# Editing a nanobody against a serine–tRNA ligase

The target was serine–tRNA ligase from a Crocinitomicaceae bacterium, possibly a single domain of it: MITLNDLTTEELQYVRSKWASEITEIDKEKARKQERLEARLESQGDDAAAKATLQADITHAESVRGVLVANNADAALIAAQDAVIAELQSELDAFGLSSSYVSPTDAILQQMGLDELAFASQKRADRIVEIDAI

The starting nanobody (VHH), numbered sequentially along its chain: QVQLQESGGGLVQAGGSLRLSCAASGSISSRTLMGWYRQAPGKQRELLASILGSGTTVYADSVKDRFTISRDNAKNTVYLQINSLKPEDTAVYYCNSERYEGGRGLLDYWGQGTQVTVSS

Here is the predicted structure of the unmutated complex.
């Protein structure tokens, strides 16, 4: 087993340069994956706000329907309100899984991949510190 | 903001027909409910027919065999065809537009009305 103390100055410089280059590439890949995940989560948050707005409108429309029934409103008024509720519900249902959706399982796997890249980068940085101590 | 203008009212003989128009200015969406109401003197305003931007229609039972609501998206206009008119159909006819707008609650707008008078 060859240790760092067994290397010449030229060999240490070469290994240091290789590890520094690998850190750069690992950090670039980590940043790229992080940006993609953050963009997907932001888009998912925008969809969630739109869904919450539609749900609030449905809740309000159902409350209005309740008042109509309590006041013995004409059947046509209640039917018109039901048609509005159905349209709002149809719009809410169209928010199925979107291309930006990140499932809980996918989020865990993405984070594990990021953690693995961070560990690989740090391990190389620690070895460079060992070289520089010599 | 929606502005509504009714037209097509007037004096007509019993058994006759009229076509009422409601021209809308402003944005109309699939969730916008357009409706025709009427109010005779001393009576409460009553819904006759409604149409969603998606095309779904609703009618009051009292008029469903005689009245037809329709829309022309290109003209941003809703129509009420009223057939077999009777003296008891005499009223001011109003156009209404309403929708739920993203947490603001129900937004509704009314036209000024058009008089329909049916003579015997």
């Amino acid at each position: 087993m060859i240790t760092l103390n067994d290397l010449t100055t030229e060999e240490l410089q070469y290994v240091r340069s290789k590890w520094a280059s690998e850190i750069t590439e690992i950090d670039k890949e980590k940043a790229r994956k992080q940006e993609r995940l953050e963009a997907r989560l932001e888009s998912q948050g925008d969809d969630a706000a739109a869904k919450a707005t539609l749900q609030a409108d449905i809740t309000h429309a159902e409350s209005v329907r309740g008042v109509l029934v309590a006041n013995n409103a004409d059947a046509a008024l209640i039917a018109a309100q039901d048609a509005v509720i159905a349209e709002l519900q149809s719009e809410l249902d169209a928010f199925g899984l979107s291309s930006s959706y990140v499932s809980p399982t996918d989020a865990i796997l993405q984070q594990m991949g990021l953690d693995e890249l961070a560990f690989a980068s740090q391990k190389r940085a620690d070895r460079i510190v060992e070289i520089d101590a010599i | 903001q929606v502005q509504l203008q009714e037209s097509g009212g007037g004096l007509v003989q019993a058994g006759g027909s009229l076509r009422l128009s409601c021209a809308a200015s402003g944005s109309i969406s699939s969730r916008t409910l357009m409706g025709w109401y009427r109010q005779a003197p001393g009576k409460q305003r009553e819904l006759l027919a409604s149409i969603l931007g998606s095309g779904t229609t609703v009618y009051a039972d009292s008029v469903k065999d005689r009245f037809t609501i329709s829309r022309d998206n290109a003209k941003n206009t809703v129509y009420l065809q009223i057939n077999s008119l009777k003296p008891e159909d005499t009223a001011v006819y109003y156009c209404n537009s309403e929708r739920y707008e993203g947490g603001r609650g129900l937004l509704d707008y009314w036209g000024q009305g058009t008089q329909v008078t049916v003579s015997s």

All structures and binding outcomes here were predicted by computer, and none was measured.

## Trial 1: L52M + Y100N

The predicted binding verdict on L52M + Y100N was much worse than for the reference, the best design so far. No reliable pose emerged. The binder's L52, in CDR2, had rested against target A83. Its Y100, in CDR3, had lain against the target's helical residues D57, H60, A61, V84 and L88 and hydrogen-bonded to Q81. Asparagine cannot cover as much surface, a plausible cause, although methionine may have contributed.

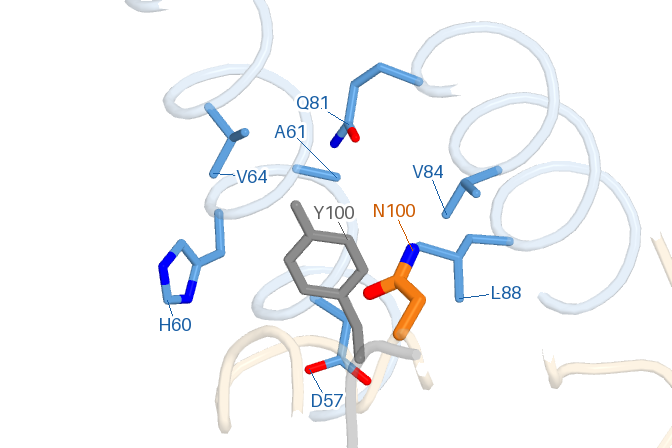
Y100N laid onto the reference pose by target D57, H60, Q81 and V84, with the old side chain gray, the new one orange and target residues blue. Here and below, any dashes link polar atoms that lie close in one sampled model; only those that persist from model to model count as bonds in the text.

## Trial 2: G102D + G103L

Versus the reference, G102D + G103L was predicted to bind far worse, with no dependable placement on the target. Both CDR3 glycines had made backbone hydrogen bonds to target D57. Added side chains may have obstructed that close approach, and aspartate could also have repelled D57.

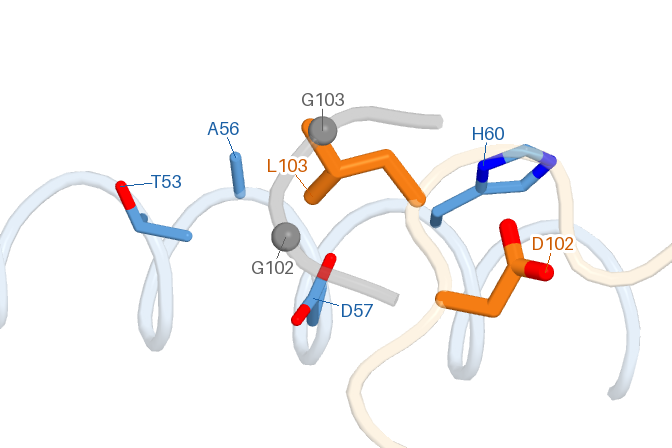
G102D + G103L laid onto the reference pose near target T53, A56, D57 and H60.

## Trial 3: G102L + G103S

In this binder, G102L + G103S sharply reduced predicted binding and left the pose uncertain. Neither edit added charge, so repulsion could not explain this loss. The backbone bonds to target D57 probably depended on the small size or conformational freedom of at least one glycine.

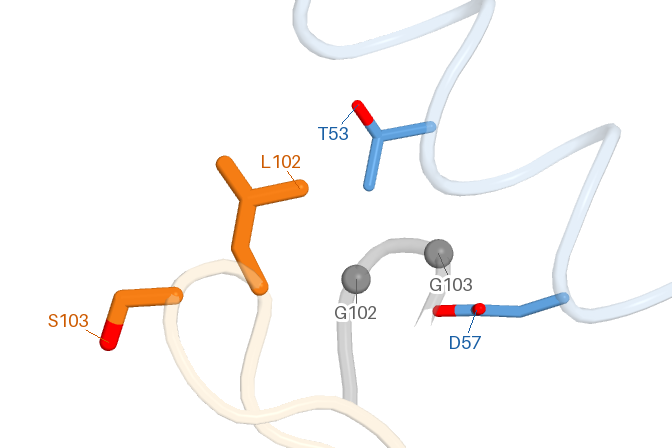
G102L + G103S laid onto the reference pose near target T53 and D57.

## Trial 4: L52V + G105S

The verdict on L52V + G105S was that predicted binding held about steady. Binder V52 met target V84 and E87 as well as A83, while CDR3 position 105 only grazed H60 before and after.

Elsewhere, target E87 gained a backbone hydrogen bond from binder S54, plus packing and a hydrogen bond from Y100, but lost its bond to S30. Binder R31 gave up its salt bridge to D57 and its contact with L88. Gains and losses apparently cancelled, and neither edit was kept.

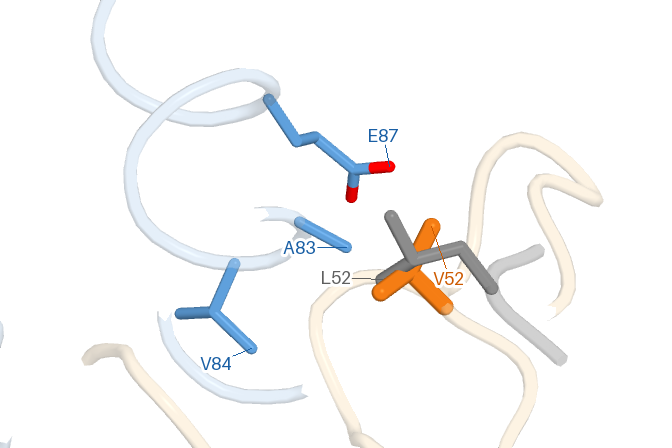
L52V beside target A83, V84 and E87.

## Trial 5: Y100Q + E101Y

Against the reference, Y100Q + E101Y was expected to bind much worse, and no convincing complex formed. Binder E101, in CDR3, had only brushed target D57. Losing the broad ring of Y100 seemed the likelier cause, since a new tyrosine next door would point in a different direction, but the edits were not separated.

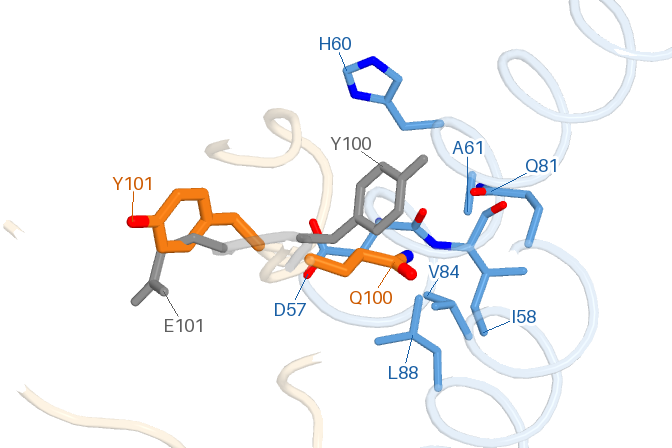
Y100Q + E101Y laid onto the reference pose near target D57, H60, Q81 and V84.

## Trial 6: S29F + M34I

In this binder, S29F + M34I cut predicted binding steeply, leaving no trustworthy pose. Neither CDR1 residue had touched the target consistently, so the contacts did not explain the result. A change in loop shape was one possibility.

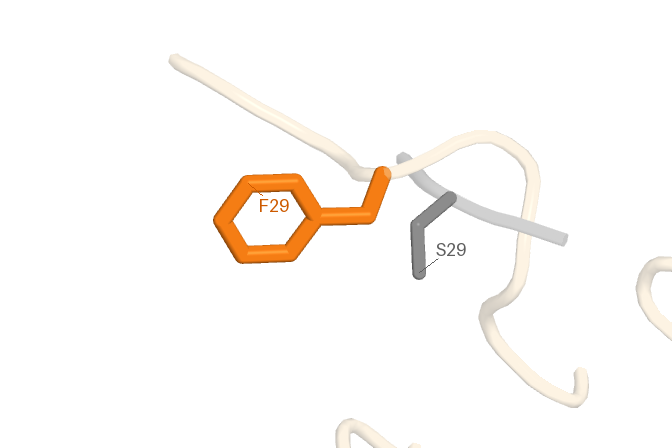
S29F laid onto the reference pose, with no target residue close enough to draw.

## Trial 7: S30T + Y100S

For S30T + Y100S, the computed verdict was far worse binding, without a settled pose. Binder S30, in CDR1, had hydrogen-bonded to target E87, and threonine retains a hydroxyl for that role. Serine at 100 was the more drastic change, probably uncovering the target surface around A61, V84 and L88.

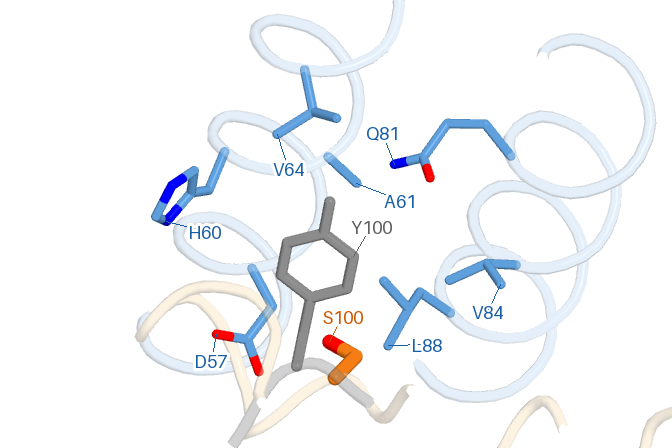
Y100S laid onto the reference pose near target H60, A61, V84 and L88.

## Trial 8: S30T + M34I

Versus the reference, S30T + M34I was predicted to bind better. Binder T30 kept the hydrogen bond to target E87 and added one to E91, while I34, like the methionine, made no lasting target contact. The new bond was a plausible benefit, though I34 could have helped indirectly.

Both edits were carried into the new reference. Their tolerance here pointed to S29F and Y100S as the likely problems in trials 6 and 7.

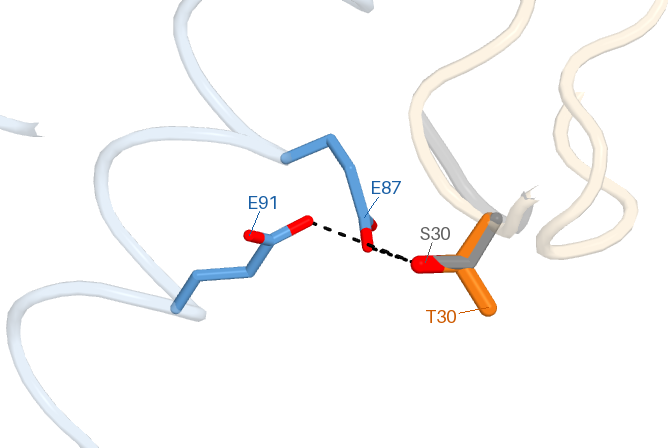
S30T beside target E87 and E91.

## Trial 9: R104Q

In this binder, R104Q boosted predicted binding and was carried forward. The CDR3 arginine had only skimmed target D57, and glutamine lightly touched D57 and H60. The clearer changes lay elsewhere: binder Y100 now packed against Q81, the E101 backbone hydrogen-bonded to D57, and S54 lost its bond to E87. The shorter, neutral side chain may have let CDR3 settle more closely.

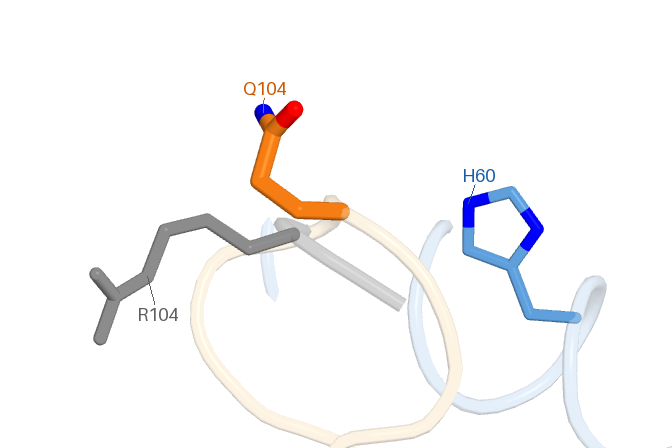
R104Q beside target H60.

## Trial 10: G102A

The predicted verdict on G102A was a large drop in binding, with no credible pose. Adding just a methyl group to the binder's glycine, whose backbone had bonded to target D57, was enough. This suggested that position 102 had no spare room or needed a backbone shape peculiar to glycine. Either could also account for trials 2 and 3.

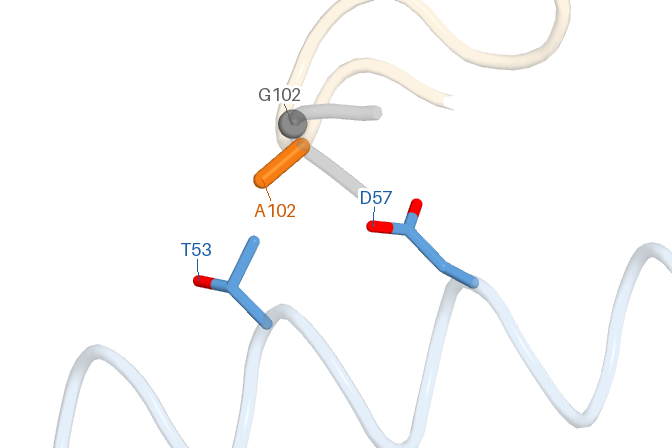
G102A laid onto the reference pose near target T53 and D57.

## Trial 11: L52M + G102W

Compared with the reference, L52M + G102W was modelled to bind far worse and could not be placed reliably. Binder L52 had by now been touching target A83, V84 and E87, and G102 had still bonded to D57. Since even alanine was disruptive at 102, tryptophan probably sufficed to cause the loss. The effect of L52M alone remained unknown.

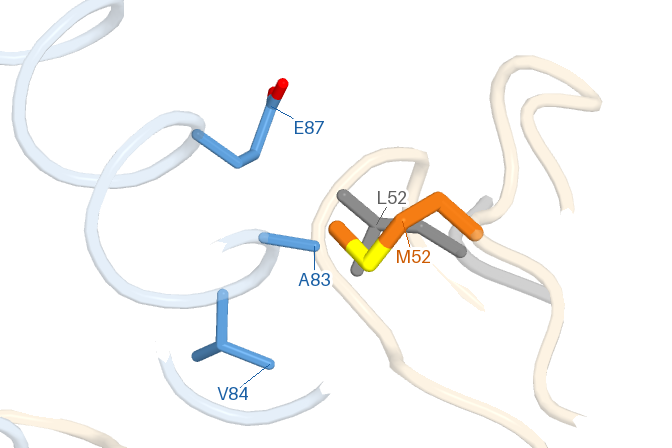
L52M laid onto the reference pose near target A83, V84 and E87.

## Trial 12: V58Y

In this binder, V58Y greatly reduced predicted binding, and the pose became uncertain. The CDR2 valine had nestled against target A76, A79 and A80. Alanines leave a shallow nonpolar face on a helix, which a compact side chain can approach closely. Tyrosine was probably too large for that fit.

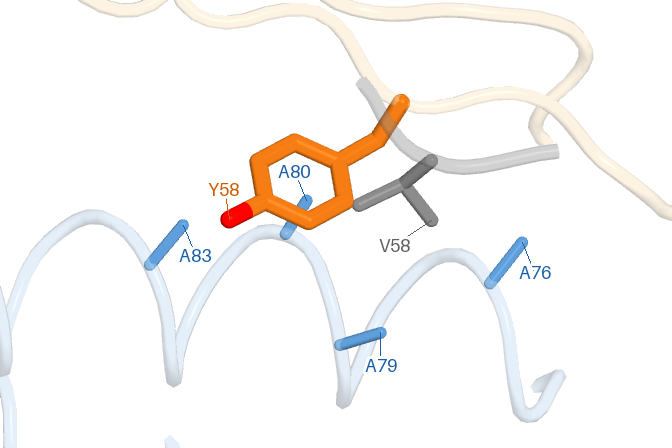
V58Y near target A76, A79, A80 and A83.

## Trial 13: S54D + Y100R

The computed verdict on S54D + Y100R was much worse binding, with no well-defined complex. Binder S54, in CDR2, had sat at the edge of contact with target E87, which could repel an aspartate. Y100 had been covering a partly nonpolar patch that now included V64. Arginine offered length but no aromatic ring, like every other replacement tried there. Either edit could have been responsible.

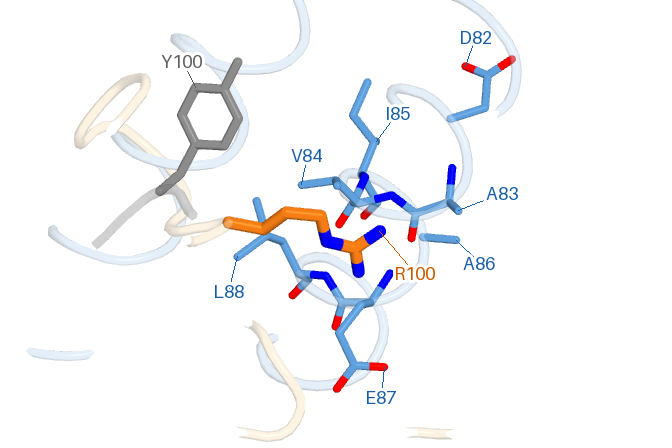
Y100R laid onto the reference pose near target A83, V84, E87 and L88.

## Trial 14: L33Y

Versus the reference, L33Y was predicted to bind far worse, and no pose could be trusted. The CDR1 leucine had made hydrophobic contact with target A80 and V84. As at binder position 58, a larger ring with a polar tip probably crowded a close fit against the helix.

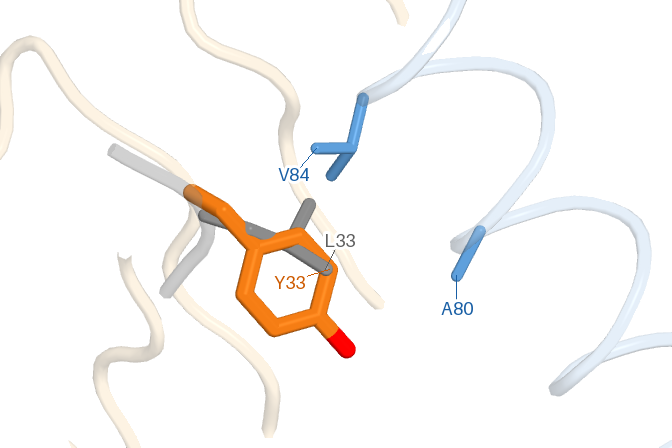
L33Y near target A80 and V84.

## Trial 15: T30R + R99L

In this binder, T30R + R99L raised predicted binding, and both edits were kept. Binder T30 had hydrogen-bonded to target E87, whereas R30 lay against that glutamate and formed a salt bridge with it. CDR3 position 99 had no consistent target contact as either arginine or leucine. Charge pairing was the visible explanation, but an indirect contribution from L99 could not be excluded.

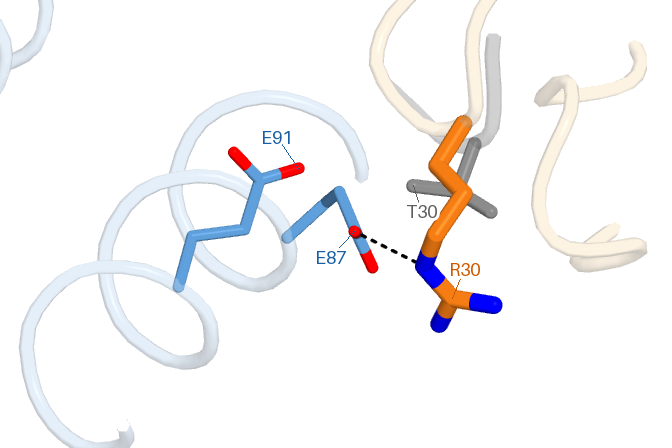
T30R beside target E87 and E91.

## The final design

The best design came from trial 15 and differed from the start by S30R + M34I + R99L + R104Q. It was predicted to bind far better than the start, with moderate confidence in the modelled interface.

Its sequence was: QVQLQESGGGLVQAGGSLRLSCAASGSISRRTLIGWYRQAPGKQRELLASILGSGTTVYADSVKDRFTISRDNAKNTVYLQINSLKPEDTAVYYCNSELYEGGQGLLDYWGQGTQVTVSS

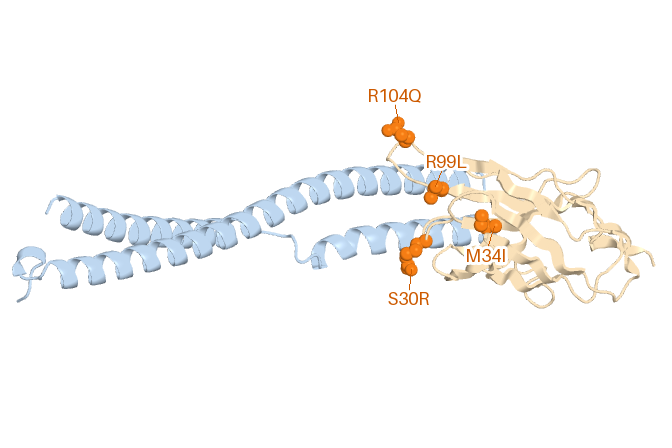
The whole final complex, with the target pale blue, the binder pale orange and side chains that differ from the start as orange spheres.

## What the predictions favored

The predictions favored a binder that paired with the target's acidic residues and fitted closely against its nonpolar helical surface. Arginines suited the acids, with binder R30 meeting E87 and R31 bridging to D57 and E91. Target D57 also took backbone hydrogen bonds from binder positions 101 to 103. Glycine was strongly preferred at 102, while G103, which also bonded to H60, was never changed alone. Nearby, glutamine was preferred to arginine at 104.

Binder Y100 made the broadest contact, spanning target D57 to V64 on one side and Q81 to L88 on the other. Every variant lacking it fared much worse, although each carried a second edit. Aliphatic side chains suited the rest: L33 against V84, L52 against A83 and V84, and V58 against A76, A79 and A80. Framework Y37 and L47 covered the area around target L77 and were never varied.

The changes to avoid, on these predictions, were any side chain at 102, loss of the ring at 100, tyrosine at 33 or 58 and, less certainly, phenylalanine at 29.